Substitutions in a minibinder against a ferric uptake regulator

The target, ferric uptake regulation protein from Bacteroidales: MNTEQILAHLARHNVKSTANRILIAEAISKHNGPVSMKELETKLQTIDKSSIFRTLTLFSNQHVVHQMEDGNDIVRYELCMSNDDETDSDMHAHFYCEQCQRTTCLHEVDIPKVSLPTGYRLSSVNFMLKGVCPECAVKQKR

The starting minibinder, 65 residues long: NEDYDAYLFLTIKKNGRIMKVAIKFRGGKWYILMVNEDGVKQSEPFDSLEEAVKEAFKLLEEKLQ

The two are predicted to dock like this:
């Protein structure tokens, strides 16, 4: 994404554009696949670790990004690409392919029901399945 | 016996505070994931999602004792 698209994405998700937020969102958007906290630290040496983490927390809360775990106990981030169909639909299942590193919406997979204690309100749910997609599985078998 | 992981990321509100819970499913067991700037730590296994979720909320609300 270019800078103008990043500004629009942040604004759409009610996140004020600061220099650090733009730089972090830009680095996420230009990374090939989901990016880790460590990779962001390496790319953004002028921004300290705590500031990156706080921004990613804000981005996650405002649906600028969604989080995933890559099987090595590393949390990764990818821009939540908004179009009209996905603005408020972060409450759905996703599939992450370990081979090609693509994330896909699984529209027909039910999200597990979660019971909350009194006083809590569920803001969003992201259910992520991880494995090898059919396309990659076929290529491995030849 | 095909291995796959599933993850449940919850964002919840209480009294204007935003909190996050991450839960992993693998091998028929559920785990709480504690995410911070240094990485991910995993809890003991739970037999059900309900049990893992209840414990995660206890950890979030833990009064300083």
């Amino acid at each position: 994404m270019n800078t103008e698209q990043i500004l629009a994405h942040l604004a759409r998700h009610n996140v004020k554009s600061t220099a650090n937020r733009i730089l972090i969102a830009e680095a996420i958007s230009k990374h090939n696949g989901p990016v880790s906290m460590k990779e962001l630290e390496t790319k953004l040496q002028t921004i300290d670790k705590s500031s990156i983490f706080r921004t990613l927390t804000l981005f996650s809360n405002q649906h600028v990004v969604h989080q995933m775990e890559d099987g090595n106990d590393i949390v990764r981030y990818e821009l939540c690409m908004s179009n009209d169909d996905e603005t408020d639909s972060d409450m759905h299942a996703h599939f992450y392919c370990e081979q090609c590193q693509r994330t896909t919406c699984l529209h027909e997979v039910d999200i597990p029901k979660v019971s909350l204690p009194t006083g809590y309100r569920l803001s969003s749910v992201n259910f992520m399945l991880k494995g090898v997609c059919p396309e990659c599985a076929v290529k491995q078998k030849r | 016996n095909e291995d796959y992981d599933a993850y449940l990321f919850l964002t919840i509100k209480k009294n204007g505070r935003i909190m996050k819970v991450a839960i992993k499913f693998r091998g028929g067991k559920w785990y709480i994931l504690m995410v911070n700037e240094d990485g991910v730590k995993q809890s003991e296994p739970f037999d059900s999602l309900e049990e893992a979720v209840k414990e995660a909320f206890k950890l979030l609300e833990e009064k300083l004792q």

In the starting complex, the binder's first strand paired with the target strand running from Arg121 to Lys130. Its other strands and loops faced the target's sheet and a neighboring helix, while its own helix lay against the target loop around Tyr120. Structures and outcomes were computed, not measured, with each change judged by how a prediction model rated the interface. Each variant was compared with its parent, the best design up to then. Substitutions always refer to the binder.

Changing lysine 20 to glutamine and valine 35 to isoleucine raised predicted affinity, and both were kept. In the second strand, Gln20 only grazed target Ser60, where lysine had packed. In the third, Ile35 retained target Val75 and also reached target Phe53, a plausible benefit of its extra carbon.

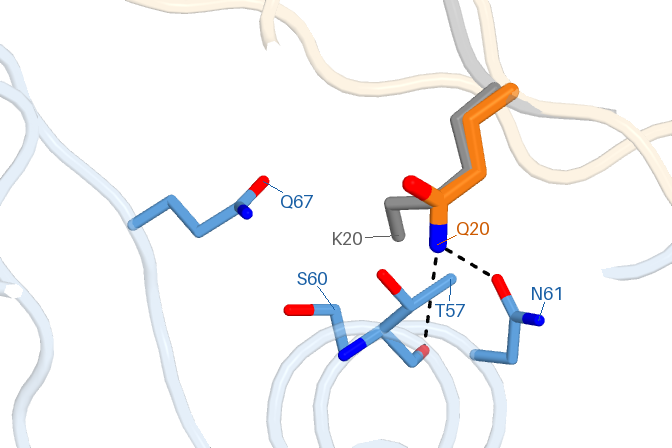
Lysine 20 to glutamine near target Thr57, Ser60, Asn61 and Gln67, with the old side chain gray, the new orange and the target blue. Here and below, any dashes link polar atoms that lie close in one sampled model; only those that persist from model to model count as bonds in the text.

A variant combining asparagine 1 to methionine with isoleucine 35 to valine ranked lower. Neither residue at position 1 made steady contact, whereas Val35 lost target Phe53 and Val75. This again pointed to isoleucine, without isolating it.

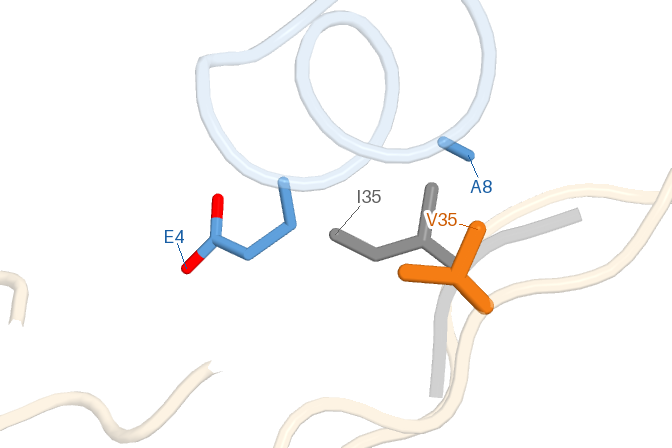
Isoleucine 35 to valine, with the old binder overlaid on the new pose and target Glu4 and Ala8 drawn.

With valine 40 to leucine and glutamate 61 to leucine, computed binding went down sharply. The fourth-strand Val40 had rested on target Asp73 and Val75, but leucine only brushed Asp73. In the binder's helix, Leu61 still touched target Tyr120 but could not replace glutamate's hydrogen bond. Either loss could have mattered.

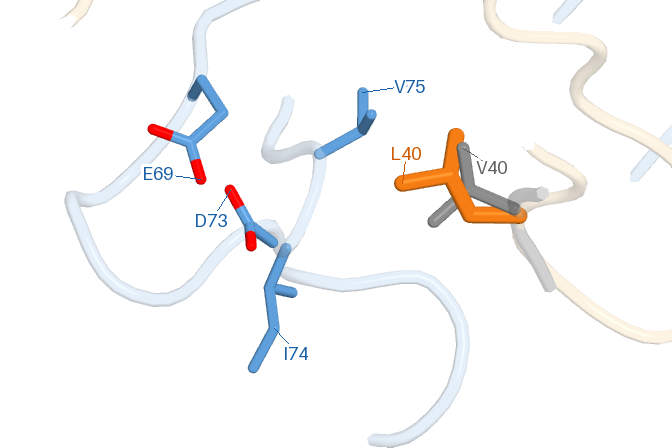
Valine 40 to leucine beside target Glu69, Asp73, Ile74 and Val75.

Threonine 11 to valine with glutamine 42 to lysine was predicted to bind more tightly and became the parent. Val11 gave up a hydrogen bond to target Ser124 but preserved the strand pairing and packed against target Ser60 and Asn61. In the fourth strand, Gln42 had scarcely reached target Glu69, while the positive lysine formed a salt bridge with target Asp73.

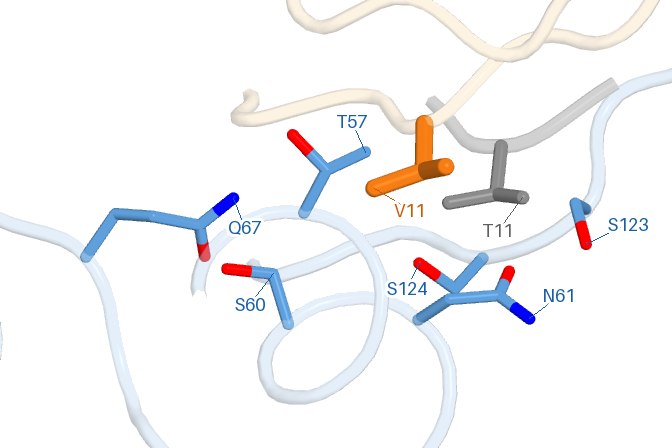
Threonine 11 to valine among target Ser60, Asn61, Ser123 and Ser124.

Predicted affinity fell steeply with leucine 8 to valine and glutamate 37 to phenylalanine. The shorter first-strand Val8 kept target Phe127 but no longer reached target Pro112. The loop residue Phe37 covered the same target residues as glutamate, Lys49, Ser50 and Phe53, but lacked its hydrogen bond to Ser50 and a charge complementary to Lys49.

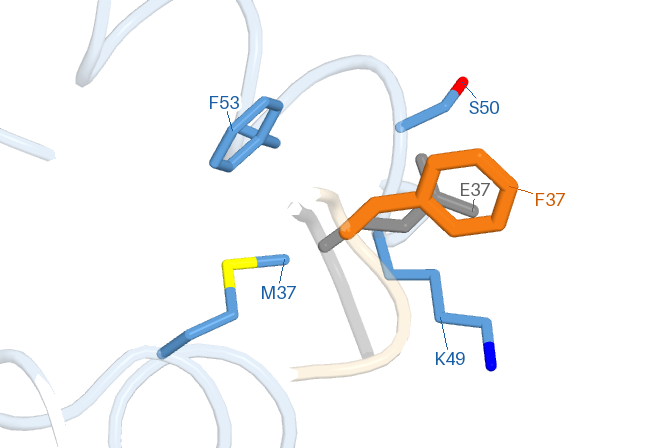
Glutamate 37 to phenylalanine near target Lys49, Ser50 and Phe53.

The variant carrying leucine 10 to isoleucine and leucine 33 to glutamate was predicted to bind more weakly. Ile10 traded target Leu122 and Val125 for Val114. In the third strand, Leu33 had packed against target Glu69, so glutamate brought two negative charges together, probably unfavorably.

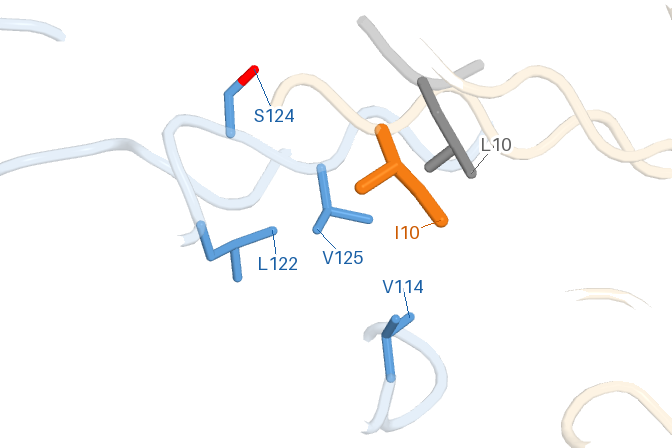
Leucine 10 to isoleucine near target Val114, Leu122 and Val125.

Together, phenylalanine 9 to glutamine, leucine 10 to tryptophan and lysine 42 to tyrosine ranked far lower. Gln9 kept target Gln67 but lost the ring's contacts with target Met68 and Met128. Trp10 added target Val114, and Tyr42 replaced the salt bridge with hydrogen bonds to target Glu69 and Asp73. These gains evidently did not compensate.

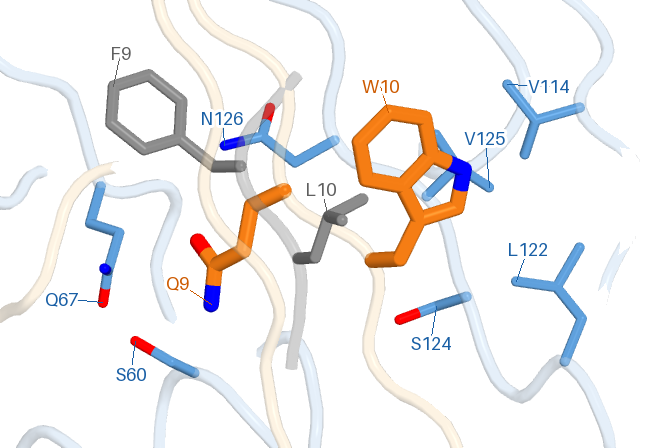
Phenylalanine 9 to glutamine and leucine 10 to tryptophan near target Gln67, Val114, Leu122, Val125 and Asn126.

Tyrosine 7 to threonine, made alone, sent computed binding up and was carried forward. Tyrosine had hydrogen-bonded to target Glu69 and Lys130, yet threonine kept only the backbone pairing with target Met128. Binder Ala6, Leu8 and Phe9 gained contacts with target Leu129, Val125 and Glu69, respectively. A small, β-branched residue, well suited to strands, may have let its neighbors settle better.

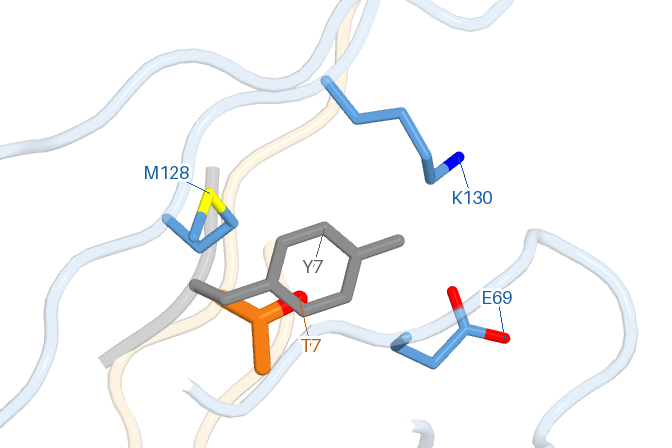
Tyrosine 7 to threonine beside target Glu69, Met128 and Lys130.

Isoleucine 12 to valine, lysine 13 to glutamate and asparagine 36 to serine left the ranking essentially unchanged, so the parent stayed. Val12 preserved packing on target Tyr120 and Leu122, and position 36 remained marginal to target Phe53. Glu13 gained a salt bridge with target Arg121, without net benefit in this combination.

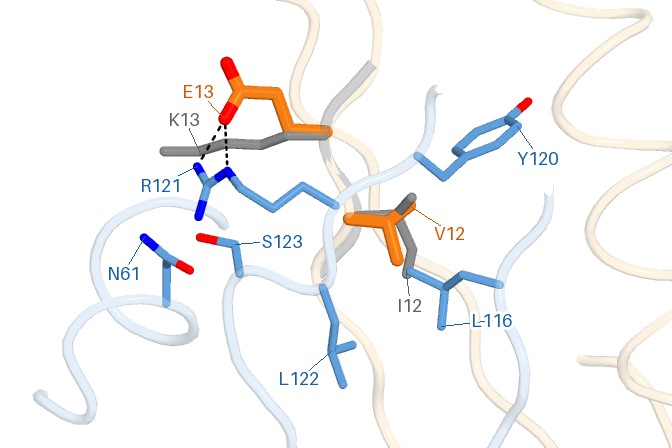
Lysine 13 to glutamate and isoleucine 12 to valine near target Tyr120, Arg121 and Leu122.

The single substitution leucine 33 to tyrosine caused a large fall in predicted affinity. Leucine had lain against target Glu69, but tyrosine found no steady contact, and binder Asp5 lost its salt bridge with target Lys130. The ring perhaps fitted poorly and shifted the binder's sheet.

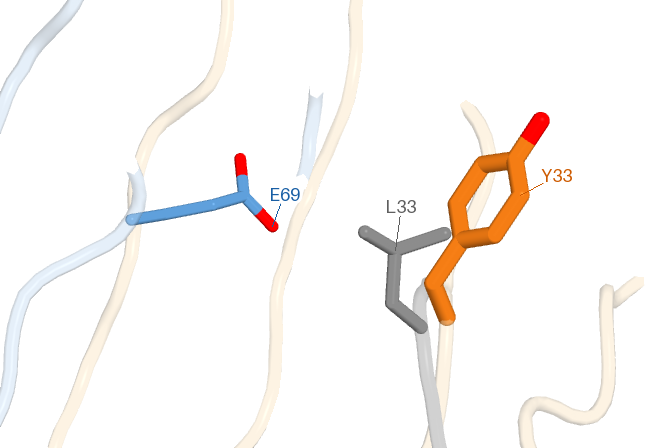
Leucine 33 to tyrosine near target Glu69.

A variant with leucine 8 to phenylalanine, glutamate 37 to arginine and lysine 42 to tyrosine was predicted to bind much more weakly. Phe8 added target Val114, but neighboring binder Phe9 lost packing on target Glu69, Val75 and Asn126. Arg37 still hydrogen-bonded to target Ser50 while placing positive charge beside target Lys49, and Tyr42 again gave up the salt bridge to target Asp73.

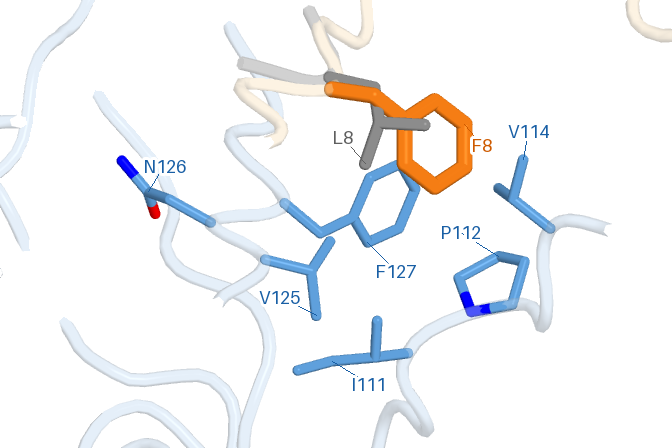
Leucine 8 to phenylalanine among target Pro112, Val114, Val125 and Phe127.

Computed binding went down with phenylalanine 9 to asparagine, valine 11 to leucine and phenylalanine 57 to tryptophan. Asn9 hydrogen-bonded to target Gln67 and Asn126 but abandoned target Met68, Glu69 and Val75. Leu11 packed much as valine had, while Trp57, in the helix, exchanged target Tyr120 for Ser115. As with glutamine at position 9, a polar amide seemed a poor replacement for the ring, though neither was tested alone.

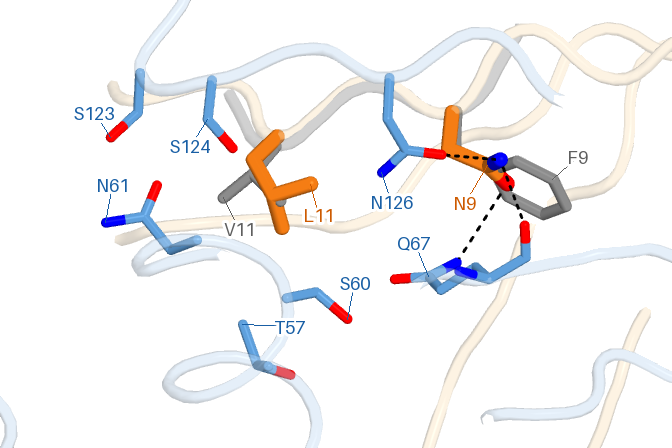
Phenylalanine 9 to asparagine and valine 11 to leucine near target Ser60, Asn61, Gln67, Ser124 and Asn126.

Tyrosine 4 to methionine, lysine 13 to glutamate and glutamate 61 to aspartate ranked higher, giving a new parent. Loop position 4 stayed at the fringe of the interface. Glu13 again paired with target Arg121, and Asp61 kept the hydrogen bonding to target Tyr120 while also packing against it. Since Glu13 had appeared earlier without a gain, its salt bridge could not simply take the credit.

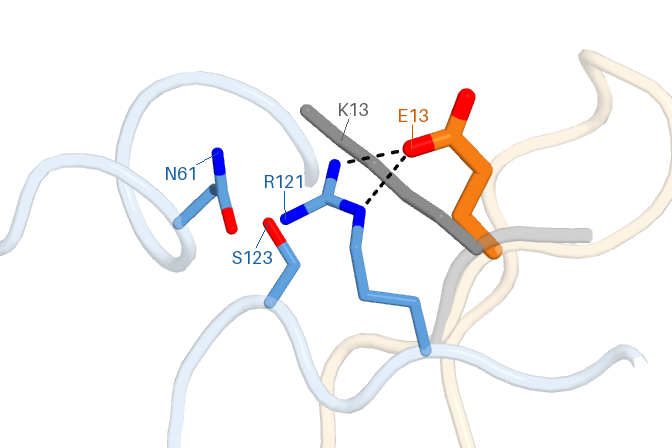
Lysine 13 to glutamate near target Asn61, Arg121 and Ser123.

Reversing threonine 7 to tyrosine lowered predicted affinity. The ring touched target Gln67, Met68 and Glu69, but binder Ala6 lost target Leu129, and binder Leu8 lost target Pro112 and Val125. Tyrosine again appeared to make its contacts at its neighbors' expense.

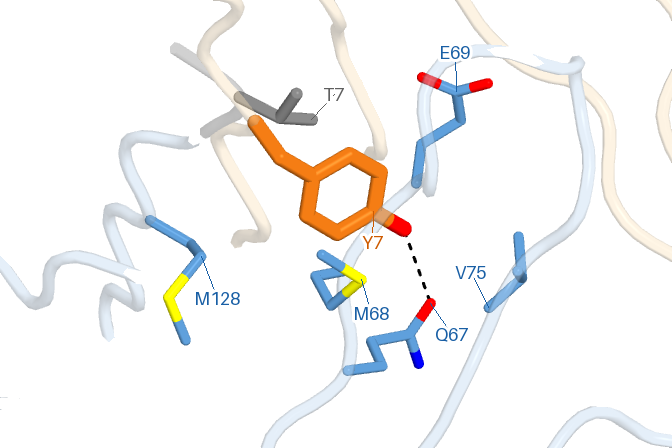
Threonine 7 to tyrosine beside target Gln67, Met68 and Glu69.

Isoleucine 12 to valine with isoleucine 18 to methionine ranked about level with the parent, which was retained. Val12 held target Tyr120 but lost Leu122, while the longer second-strand Met18 added target Asn61 to its contact with Thr57. Both positions seemed tolerant of modest hydrophobic changes.

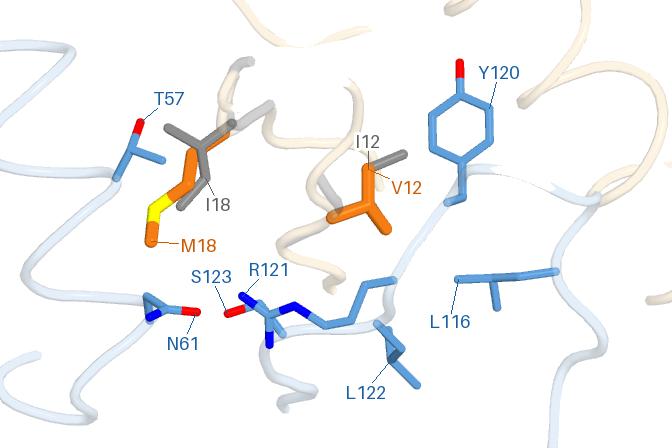
Isoleucine 12 to valine and isoleucine 18 to methionine near target Thr57, Asn61, Tyr120 and Leu122.

The combination of alanine 6 to isoleucine and aspartate 38 to leucine was predicted to bind more weakly. Despite its size, Ile6 kept target Phe127 but lost Leu129. In the loop, uncharged Leu38 forfeited the salt bridge to target Lys49. Either could explain the decline.

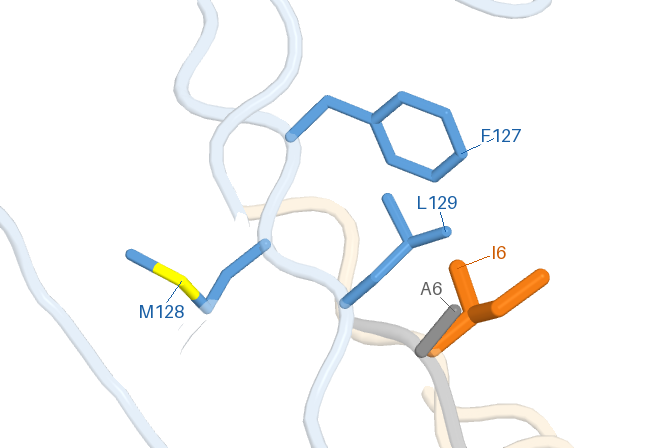
Alanine 6 to isoleucine beside target Phe127, Met128 and Leu129.

The best design overall carried Met4, Thr7, Val11, Glu13, Gln20, Ile35, Lys42 and Asp61. It ranked far above the start, with a confidently predicted interface in which Gln20 now hydrogen-bonded to target Thr57, Gln67 and Tyr77.

Its sequence was: NEDMDATLFLVIEKNGRIMQVAIKFRGGKWYILMINEDGVKKSEPFDSLEEAVKEAFKLLDEKLQ

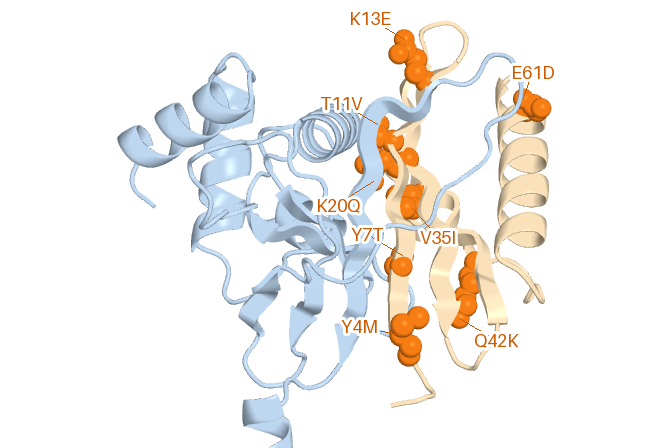
The final complex, with the target pale blue, the binder pale orange and side chains differing from the start as orange spheres.

The predictions favored a binder strand paired along target Arg121 to Lys130. On one face, binder Ala6, Leu8, Leu10 and a branched hydrophobic residue at 12 covered the target's nonpolar side chains. On the other, they favored small Thr7, aromatic Phe9 and Val11. Beyond that strand, the preferred binder residues were Leu33 against target Glu69, Ile35 against target Phe53 and Val75, and Phe57 and an acidic residue at 61 against target Tyr120. Complementary charges completed the interface: binder Glu37 and Asp38 near target Lys49, and binder Lys42 at target Asp73.

The clearest things to avoid were tyrosines at binder positions 7 and 33, each tested alone. Grouped substitutions also argued, less directly, against polar replacements for Phe9, resizing Leu8, removing the acidic loop residues and placing like charges together.